# Side-chain replacements in an antibody Fv against a Devosia protein

The target is a HemN C-terminal domain-containing protein from Devosia: MGRDAVLEGAQPLDIEQLQLLAQGRSATASPQQLARIEAKGWLETVGGIHLITLTGRTLLERRPFNLG

The starting Fv, numbered sequentially along each chain: VH: QVQLVQSGAEVKKPGSSVKVSCKVSGGTFRISIYNWVRQAPGQGLEWMGRINPLFGRTNYAQKFQGRVTITADESTSTAYMELSSLRSEDTAVYYCARRYGNGSFYIWGQGTMVTVSS VL: DIQMTQSPSSLSASVGDRVTITCQASQDVDDLVNWYQHKPGKAPNLLISDGSKLQTGVPSRFSGSGSGTHFTFTISSLQPEDIATYYCQHFLNPENRTFGQGTKLEIK

Modelled complex:
């Protein structure tokens, strides 16, 4: 069962921000809201730049995350 | 069936370094973030640091900053933790843990005992 | 760094008892707290994620609640196999993954 745990708790704001990042655009949410998304593992901040993770891309595709 | 297999127990002298390995088997290495946690005898769990191999990003607990180096080798699906300038209080079991997202340590290695003694 | 303070540090209870362990965070960590069980000679085991989410395969007698700075972990009916040390951990900040000091649980 663990595969859906990665996707659990996603809110419309989270999806919106991840879609922006996947399109190469800057995030628009507050630093606090982005920290929540990063805490879930869907984005990572590197050198001041927010980057969508592989887990975050899986969330956008709405696939069960397979951790085989 | 994903497993984290750690290197064997080590005995070290004060002032030396130790490098513990954590090999991922049965799964994809770069999809996850690898964390290192230790437990000294009679003490609680202590987070040491982490690496995201996808971006090469590391973070270390302030206590270990300057003494710990965490690396990853994608070609061997192995994460490493090196702790330098060892002291007796570094005697502990060292665990690697793979997580989903930044927070949940859901798969753990078996632990590596490091003993620091004269 | 965000500190997690657990209470109590040790606890002795009888089989069937309700057991409650608390964690206080030094700053608001929203619901970003996990609870782990650690038995001697074994790796820690994740029981509860995100404040309250029961992990697969974990018995329903385990539960968690709270957000902000106050978190509660409960065993509704203590079983002999629940002898362990229990830890909370916040995961709000990737630079700071602090565990509570642990609660050692024993059976009377």
């Amino acid at each position: 069962m663990g595969r859906d745990a990665v996707l659990e708790g996603a809110q419309p704001l989270d999806i919106e921000q991840l879609q922006l990042l996947a399109q190469g655009r800057s995030a628009t949410a507050s630093p606090q809201q982005l920290a929540r998304i990063e805490a879930k593992g869907w984005l990572e901040t590197v050198g001041g730049i927010h980057l969508i993770t592989l887990t975050g891309r899986t969330l956008l595709e709405r696939r069960p995350f397979n951790l085989g | 069936q994903v497993q984290l297999v750690q290197s064997g127990a080590e005995v070290k002298k004060p002032g030396s370094s130790v490098k513990v390995s954590c090999k991922v088997s049965g799964g994809t290495f770069r999809i996850s973030i690898y964390n290192w946690v230790r437990q000294a005898p009679g003490q609680g769990l202590e987070w040491m640091g982490r690496i995201n191999p996808l971006f090469g990003r590391t973070n270390y607990a302030q206590k270990f900053q300057g003494r710990v180096t965490i690396t990853a080798d994608e070609s061997t699906s192995t994460a490493y933790m090196e702790l330098s300038s060892l002291r007796s209080e570094d005697t502990a079991v060292y665990y690697c843990a793979r997580r989903y997202g930044n927070g949940s340590f859901y798969i753990w290695g078996q632990g590596t005992m490091v003993t620091v003694s004269s | 760094d965000i500190q997690m303070t657990q209470s109590p540090s040790s606890l002795s209870a009888s089989v069937g008892d309700r057991v409650t362990i608390t964690c206080q965070a030094s700053q608001d960590v929203d619901d970003l707290v996990n609870w782990y069980q650690h038995k001697p000679g074994k790796a820690p085991n994740l029981l509860i994620s995100d404040g309250s989410k029961l992990q697969t395969g974990v018995p329903s007698r385990f539960s968690g609640s709270g957000s902000g700075t106050h978190f509660t972990f409960t065993i509704s009916s203590l079983q002999p196999e629940d002898i362990a040390t229990y830890y909370c951990q916040h995961f709000l900040n990737p630079e700071n993954r602090t565990f509570g000091q642990g609660t050692k649980l024993e059976i009377k």

All structures and binding effects here are computed estimates that only experiments could confirm.

## Step 1: heavy-chain G27→Y, light-chain D31→E

The predicted verdict on heavy-chain G27→Y with light-chain D31→E is an equivalent binder. Neither the start nor this variant docks convincingly, so these CDR-H1 and CDR-L1 replacements have no contacts to interpret. The start remains the reference, the design to beat.

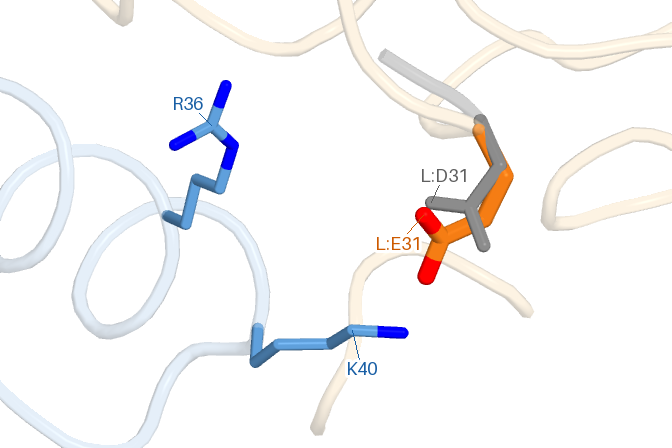
Light-chain D31→E near target R36 and K40, with the old side chain gray, the new one orange and target residues blue. Throughout, dashed lines are the polar contacts of just the one model drawn; a bond that most other predictions lack is treated as absent in the text.

## Step 2: heavy-chain L54→E

Following heavy-chain L54→E, the binder is predicted to bind more tightly. A credible pose emerges, with this CDR-H2 glutamate resting against target T53 and L54 and hydrogen-bonding to the latter's backbone. A helix begins there, and its exposed amides plausibly suit a carboxylate better than a leucine. This becomes the reference.

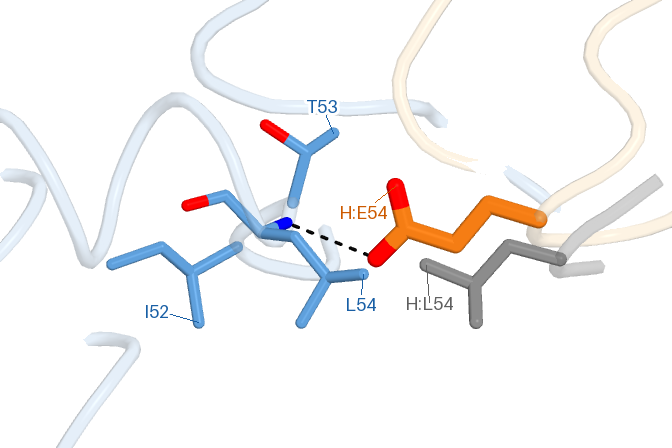
Heavy-chain L54→E with target I52, T53 and L54.

## Step 3: heavy-chain F55→Y

With heavy-chain F55→Y, the modelled binder may well bind just as before. Both rings lie against target E44, V46, L51 and T53. Tyrosine adds a hydrogen bond to the target I52 backbone, perhaps only repaying the cost of taking its hydroxyl out of water. F55 stays.

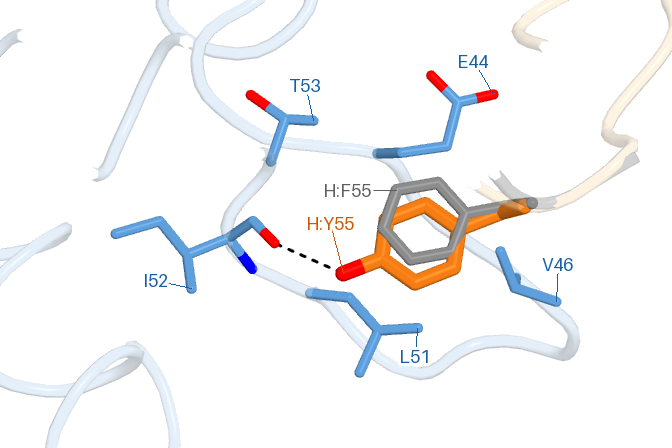
Heavy-chain F55→Y with target E44, V46, L51, I52 and T53.

## Step 4: heavy-chain N102→L, light-chain D30→Y

Heavy-chain N102→L with light-chain D30→Y is computed to destabilize binding. In CDR-H3, N102 hydrogen-bonds to the backbones of target A5 and K40, whereas leucine only grazes them. Light-chain D30 gives up a salt bridge with target R36 for tyrosine packing on target Q32. Either loss could be responsible, and neither replacement is kept.

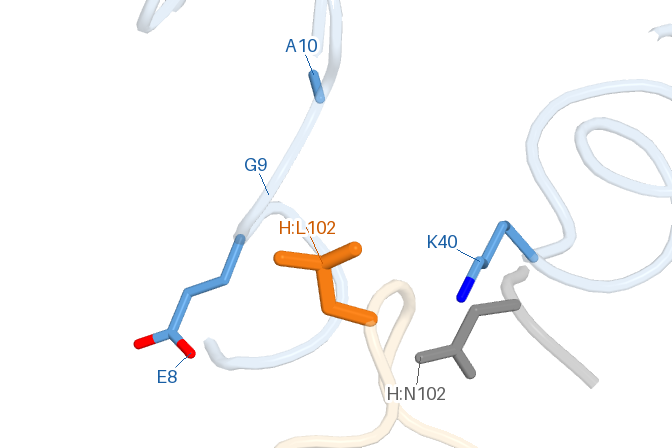
Heavy-chain N102→L near target E8, G9, A10 and K40, with the old binder overlaid on the new pose.

## Step 5: heavy-chain F55→S, G103→I

The binder is changed by heavy-chain F55→S and G103→I, and severe impairment is predicted. No reliable pose survives. Serine removes the ring that covers target V46 and L51, while isoleucine may crowd a spot where glycine just brushes target A39 and K40. Both are discarded.

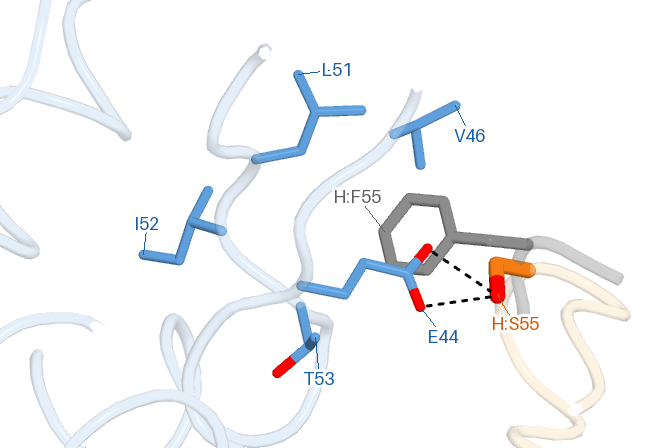
Heavy-chain F55→S with target E44, V46, L51, I52 and T53.

## Step 6: heavy-chain N102→W

For heavy-chain N102→W, the computed verdict is an equivalent binder. Tryptophan abandons the hydrogen bonds to target A5 and K40 and settles against target T55, T58 and L59. New packing seems to offset lost polar contacts, and the reference stands.

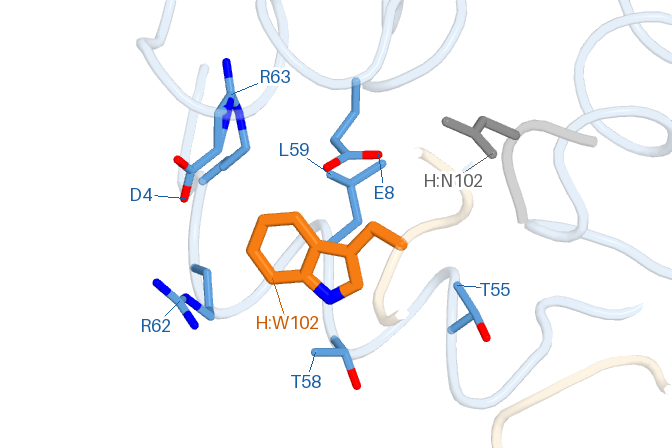
Heavy-chain N102→W near target T55, T58 and L59, with the old binder overlaid on the new pose.

## Step 7: light-chain F91→Y, N93→R

Following light-chain F91→Y and N93→R, tighter binding is expected. In CDR-L3, tyrosine preserves the ring's contact with target A39 and adds a hydrogen bond to target K40. Arginine skims target Q32 and A35, where asparagine has no lasting contact. The hydroxyl is a plausible contributor, but is not tested alone. Both enter the reference.

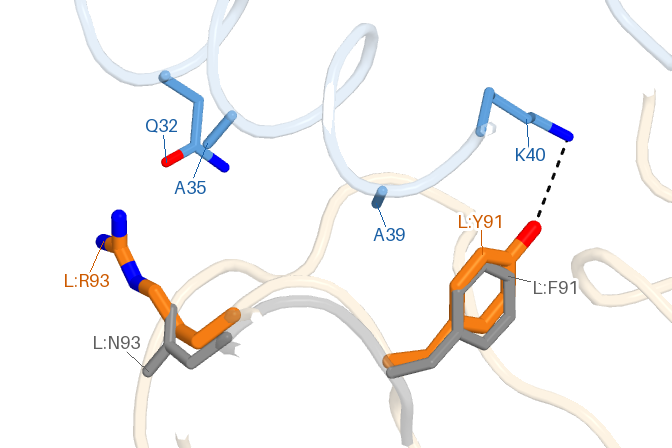
Light-chain F91→Y and N93→R with target Q32, A35, A39 and K40.

## Step 8: heavy-chain I31→Y, E54→K, light-chain L32→F

With heavy-chain I31→Y and E54→K plus light-chain L32→F, the modelled binder may well bind far less avidly. It no longer docks convincingly. Lysine cannot accept a hydrogen bond as glutamate can. The larger rings may also disturb heavy-chain I31's site at target L54 and T55, and light-chain L32's at target R36. None is kept.

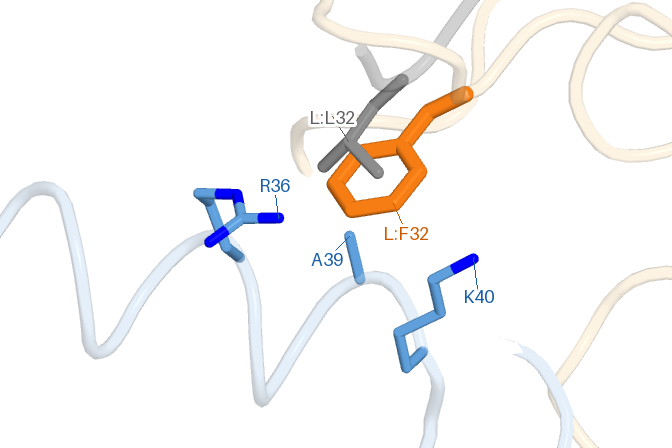
Light-chain L32→F with target R36, A39 and K40.

## Step 9: heavy-chain F55→L, R57→L

Heavy-chain F55→L with R57→L is predicted to destabilize binding. Leucine 55 retains only target E44 from the ring's patch. Leucine 57 packs against target E44 and V46 but forfeits arginine's salt bridges to target E38 and E44 and its hydrogen bond to the T45 backbone. Contacts with target E8 and Q32 also lapse elsewhere. The reference stands.

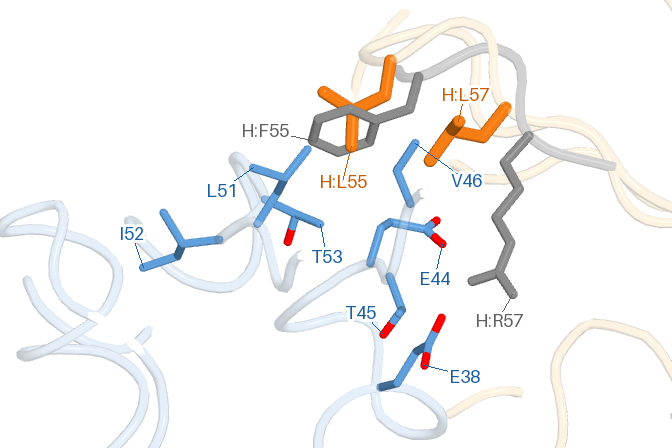
Heavy-chain F55→L and R57→L with target E38, E44, T45, V46 and L51.

## Step 10: heavy-chain N102→R, light-chain D50→Q

Heavy-chain N102→R and light-chain D50→Q bring a large predicted impairment. The pose becomes unreliable. N102 lies against target E8 in the reference, so arginine might seem suitable, but it also brings positive charge toward target K40 just as CDR-L2 loses D50's salt bridge to that lysine. Both are dropped.

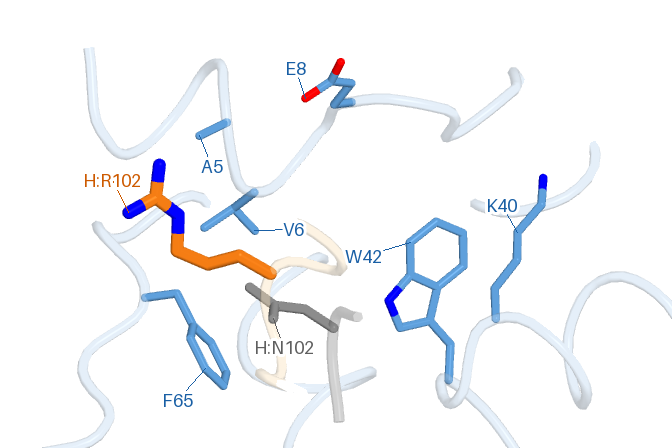
Heavy-chain N102→R with target A5, V6, E8, K40 and W42.

## Step 11: light-chain D31→E, L92→R

The predicted verdict on light-chain D31→E with L92→R is an equivalent binder. The longer glutamate forms salt bridges with target R36 and K40, where aspartate hardly reaches R36. Arginine swaps packing on target A35 for a hydrogen bond to the Q32 backbone. Meanwhile, light-chain D28 releases target Q32, and light-chain L32 shifts from target R36 to K40. Gains and losses apparently cancel, and neither replacement is kept.

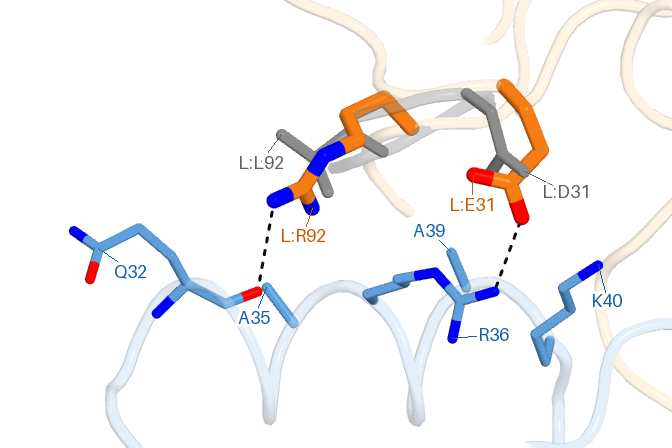
Light-chain D31→E and L92→R with target Q32, A35, R36 and K40.

## Step 12: heavy-chain E54→K, light-chain L92→F, R93→N

Following heavy-chain E54→K with light-chain L92→F and R93→N, much weaker binding is expected. No dependable pose remains. The light-chain replacements alter contacts around target Q32 and A35, but both variants carrying heavy-chain K54 lose their pose, suggesting that positive charge suits the target's helix start poorly. All are discarded.

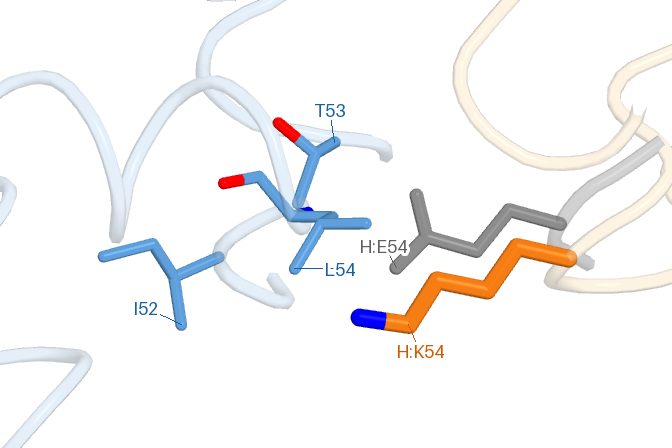
Heavy-chain E54→K with target I52, T53 and L54.

## Step 13: heavy-chain F55→L, light-chain L32→I

With heavy-chain F55→L and light-chain L32→I, the modelled binder may well bind less avidly. Isoleucine keeps target R36 and adds A39, but leucine again misses target V46, L51 and T53. Hydrophobicity alone seems insufficient at heavy-chain 55 without a ring's breadth. The reference is unchanged.

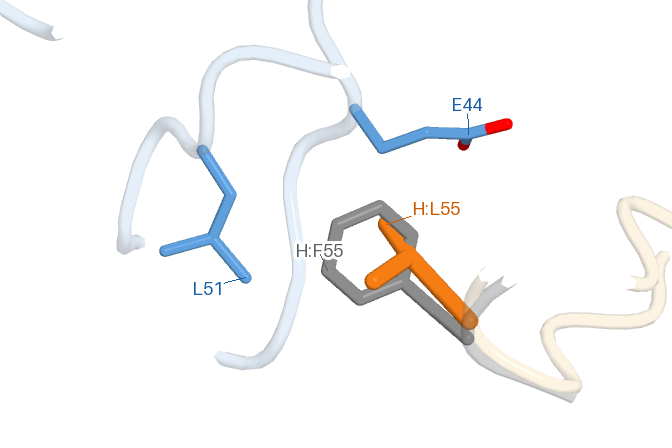
Heavy-chain F55→L near target E44 and L51, with the old binder overlaid on the new pose.

## Step 14: heavy-chain R50→K, R57→N

Heavy-chain R50→K with R57→N is computed to be neutral for binding. Lysine preserves the salt bridge to target E44. Asparagine loses arginine's salt bridges and backbone bond, but hydrogen-bonds to target E44 and packs against V46. Elsewhere, heavy-chain Y100 gains target V6 while heavy-chain N102 leaves target E8. Position 57 apparently needs no charge, though neither replacement is adopted.

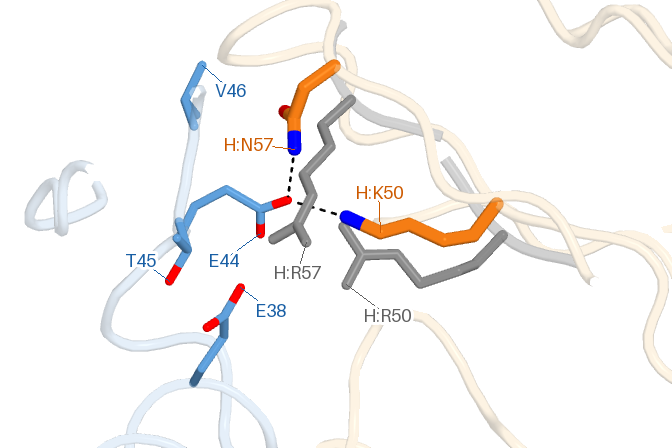
Heavy-chain R50→K and R57→N with target E38, E44, T45 and V46.

## Step 15: heavy-chain I31→A, light-chain K53→N, P94→V

The binder is changed by heavy-chain I31→A with light-chain K53→N and P94→V, and enhancement is predicted. Valine packs against target E38, which proline only brushes. Yet alanine loses packing on target L54 and a backbone hydrogen bond to target T55, and asparagine surrenders a salt bridge with target E8. The contacts do not readily explain the gain. All three enter the reference.

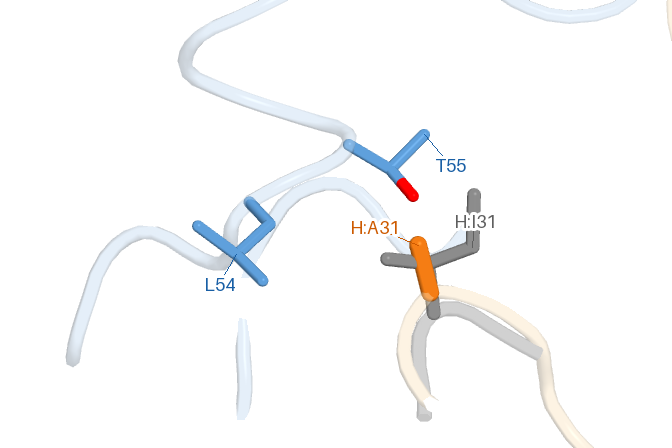
Heavy-chain I31→A with target L54 and T55.

## Step 16: heavy-chain E54→A, G103→A, light-chain V94→P

For heavy-chain E54→A and G103→A with light-chain V94→P, the computed verdict is an impaired binder. Alanine 54 loses hold of target T53 and L54, proline loosens contact with target E38, and residue 103 has no stable contact either way. Light-chain Y91 releases target K40, while heavy-chain S104 gains a hydrogen bond to target E8. Undoing earlier replacements plausibly contributes, and the reference stands.

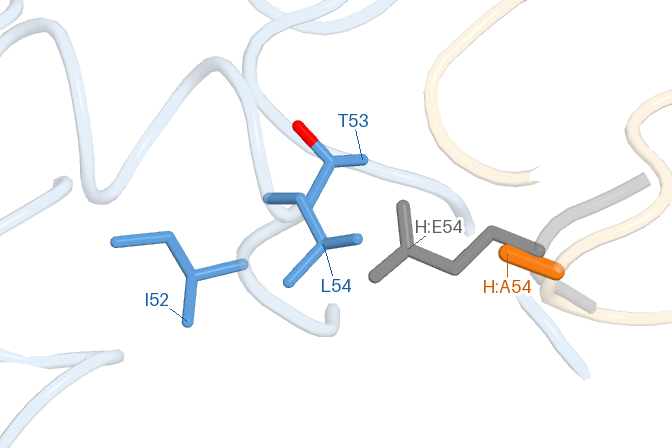
Heavy-chain E54→A with target I52, T53 and L54.

## Step 17: heavy-chain N52→G, F55→G

Following heavy-chain N52→G and F55→G, far weaker binding is predicted. The glycines replace neither asparagine's hydrogen bond to target E44 nor the ring's packing. Heavy-chain R50 also loses its salt bridge to target E44, and heavy-chain R57 its bonds to target E38 and T45, suggesting that CDR-H2 works as a unit. New contacts with target V46 and K40 do not compensate, and both replacements are dropped.

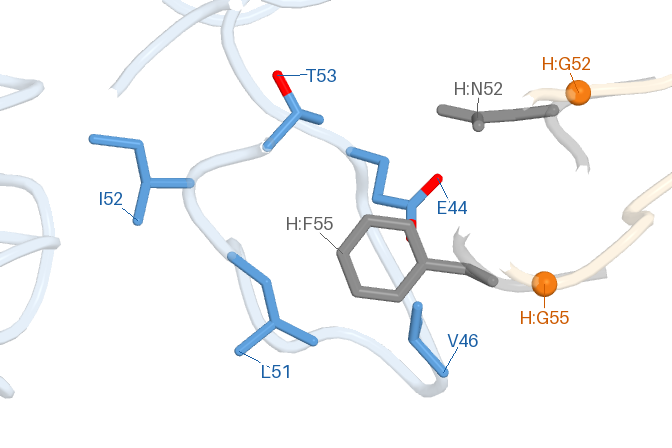
Heavy-chain N52→G and F55→G with target E44, V46, L51 and T53.

## Step 18: heavy-chain R57→T, N102→S

With heavy-chain R57→T and N102→S, the modelled binder may well bind more avidly. Threonine trades arginine's salt bridges and backbone bond for a hydrogen bond to target E44 and packing on V46. Where N102 has only a backbone link to target A5, serine hydrogen-bonds to the backbones of target A5, V6 and E8 and nestles against K40 and W42. Its small size may allow this closer fit, though neither replacement is tested alone. Both are kept.

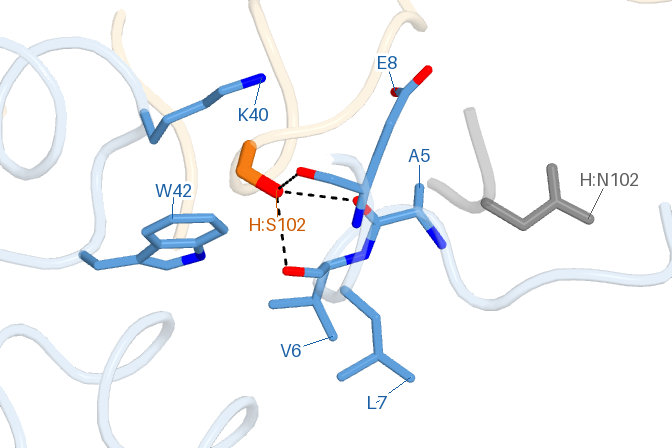
Heavy-chain N102→S near target A5, V6, E8, K40 and W42, with the old binder overlaid on the new pose.

## The resulting design

The step 18 design is the best overall, with a confidently modelled interface and far better predicted binding than the start. It carries heavy-chain I31→A, L54→E, R57→T and N102→S, and light-chain K53→N, F91→Y, N93→R and P94→V.

Its sequence is: VH: QVQLVQSGAEVKKPGSSVKVSCKVSGGTFRASIYNWVRQAPGQGLEWMGRINPEFGTTNYAQKFQGRVTITADESTSTAYMELSSLRSEDTAVYYCARRYGSGSFYIWGQGTMVTVSS VL: DIQMTQSPSSLSASVGDRVTITCQASQDVDDLVNWYQHKPGKAPNLLISDGSNLQTGVPSRFSGSGSGTHFTFTISSLQPEDIATYYCQHYLRVENRTFGQGTKLEIK

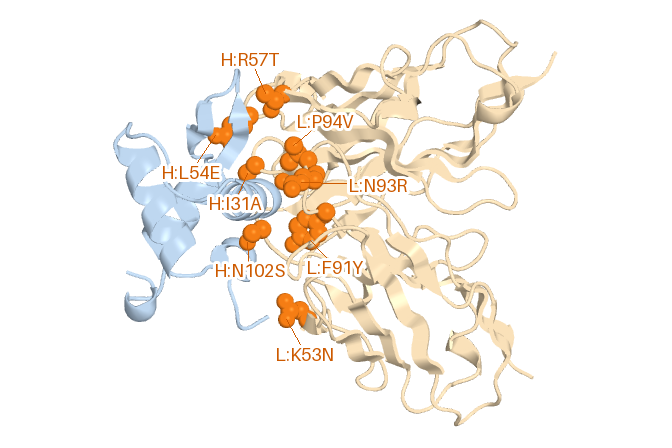
The final complex, with the target pale blue, the binder pale orange and side chains that differ from the start as orange spheres.

## What this target wants from a binder

In CDR-H2, the predictions favor glutamate at heavy-chain 54 for the target's helix start, and an aromatic ring at 55 over target V46 and L51. They favor polar partners around target E44, supplied by heavy-chain R50, N52 and T57. In CDR-H3, heavy-chain R99 bonds to the backbones of target A39 and K40, and the best design uses a small serine at 102 for the target's N-terminal backbone, although tryptophan is tolerated on another patch.

On the light chain, the favored arrangement pairs D30 and D50 with target R36 and K40, while L32, Y91, L92 and V94 pack along the same target helix.

The predictions argue against lysine or alanine at heavy-chain 54, a nonaromatic residue at 55, and removing those light-chain acids, though each warning rests on combined replacements. An extra hydrogen bond or salt bridge does not by itself ensure better predicted binding.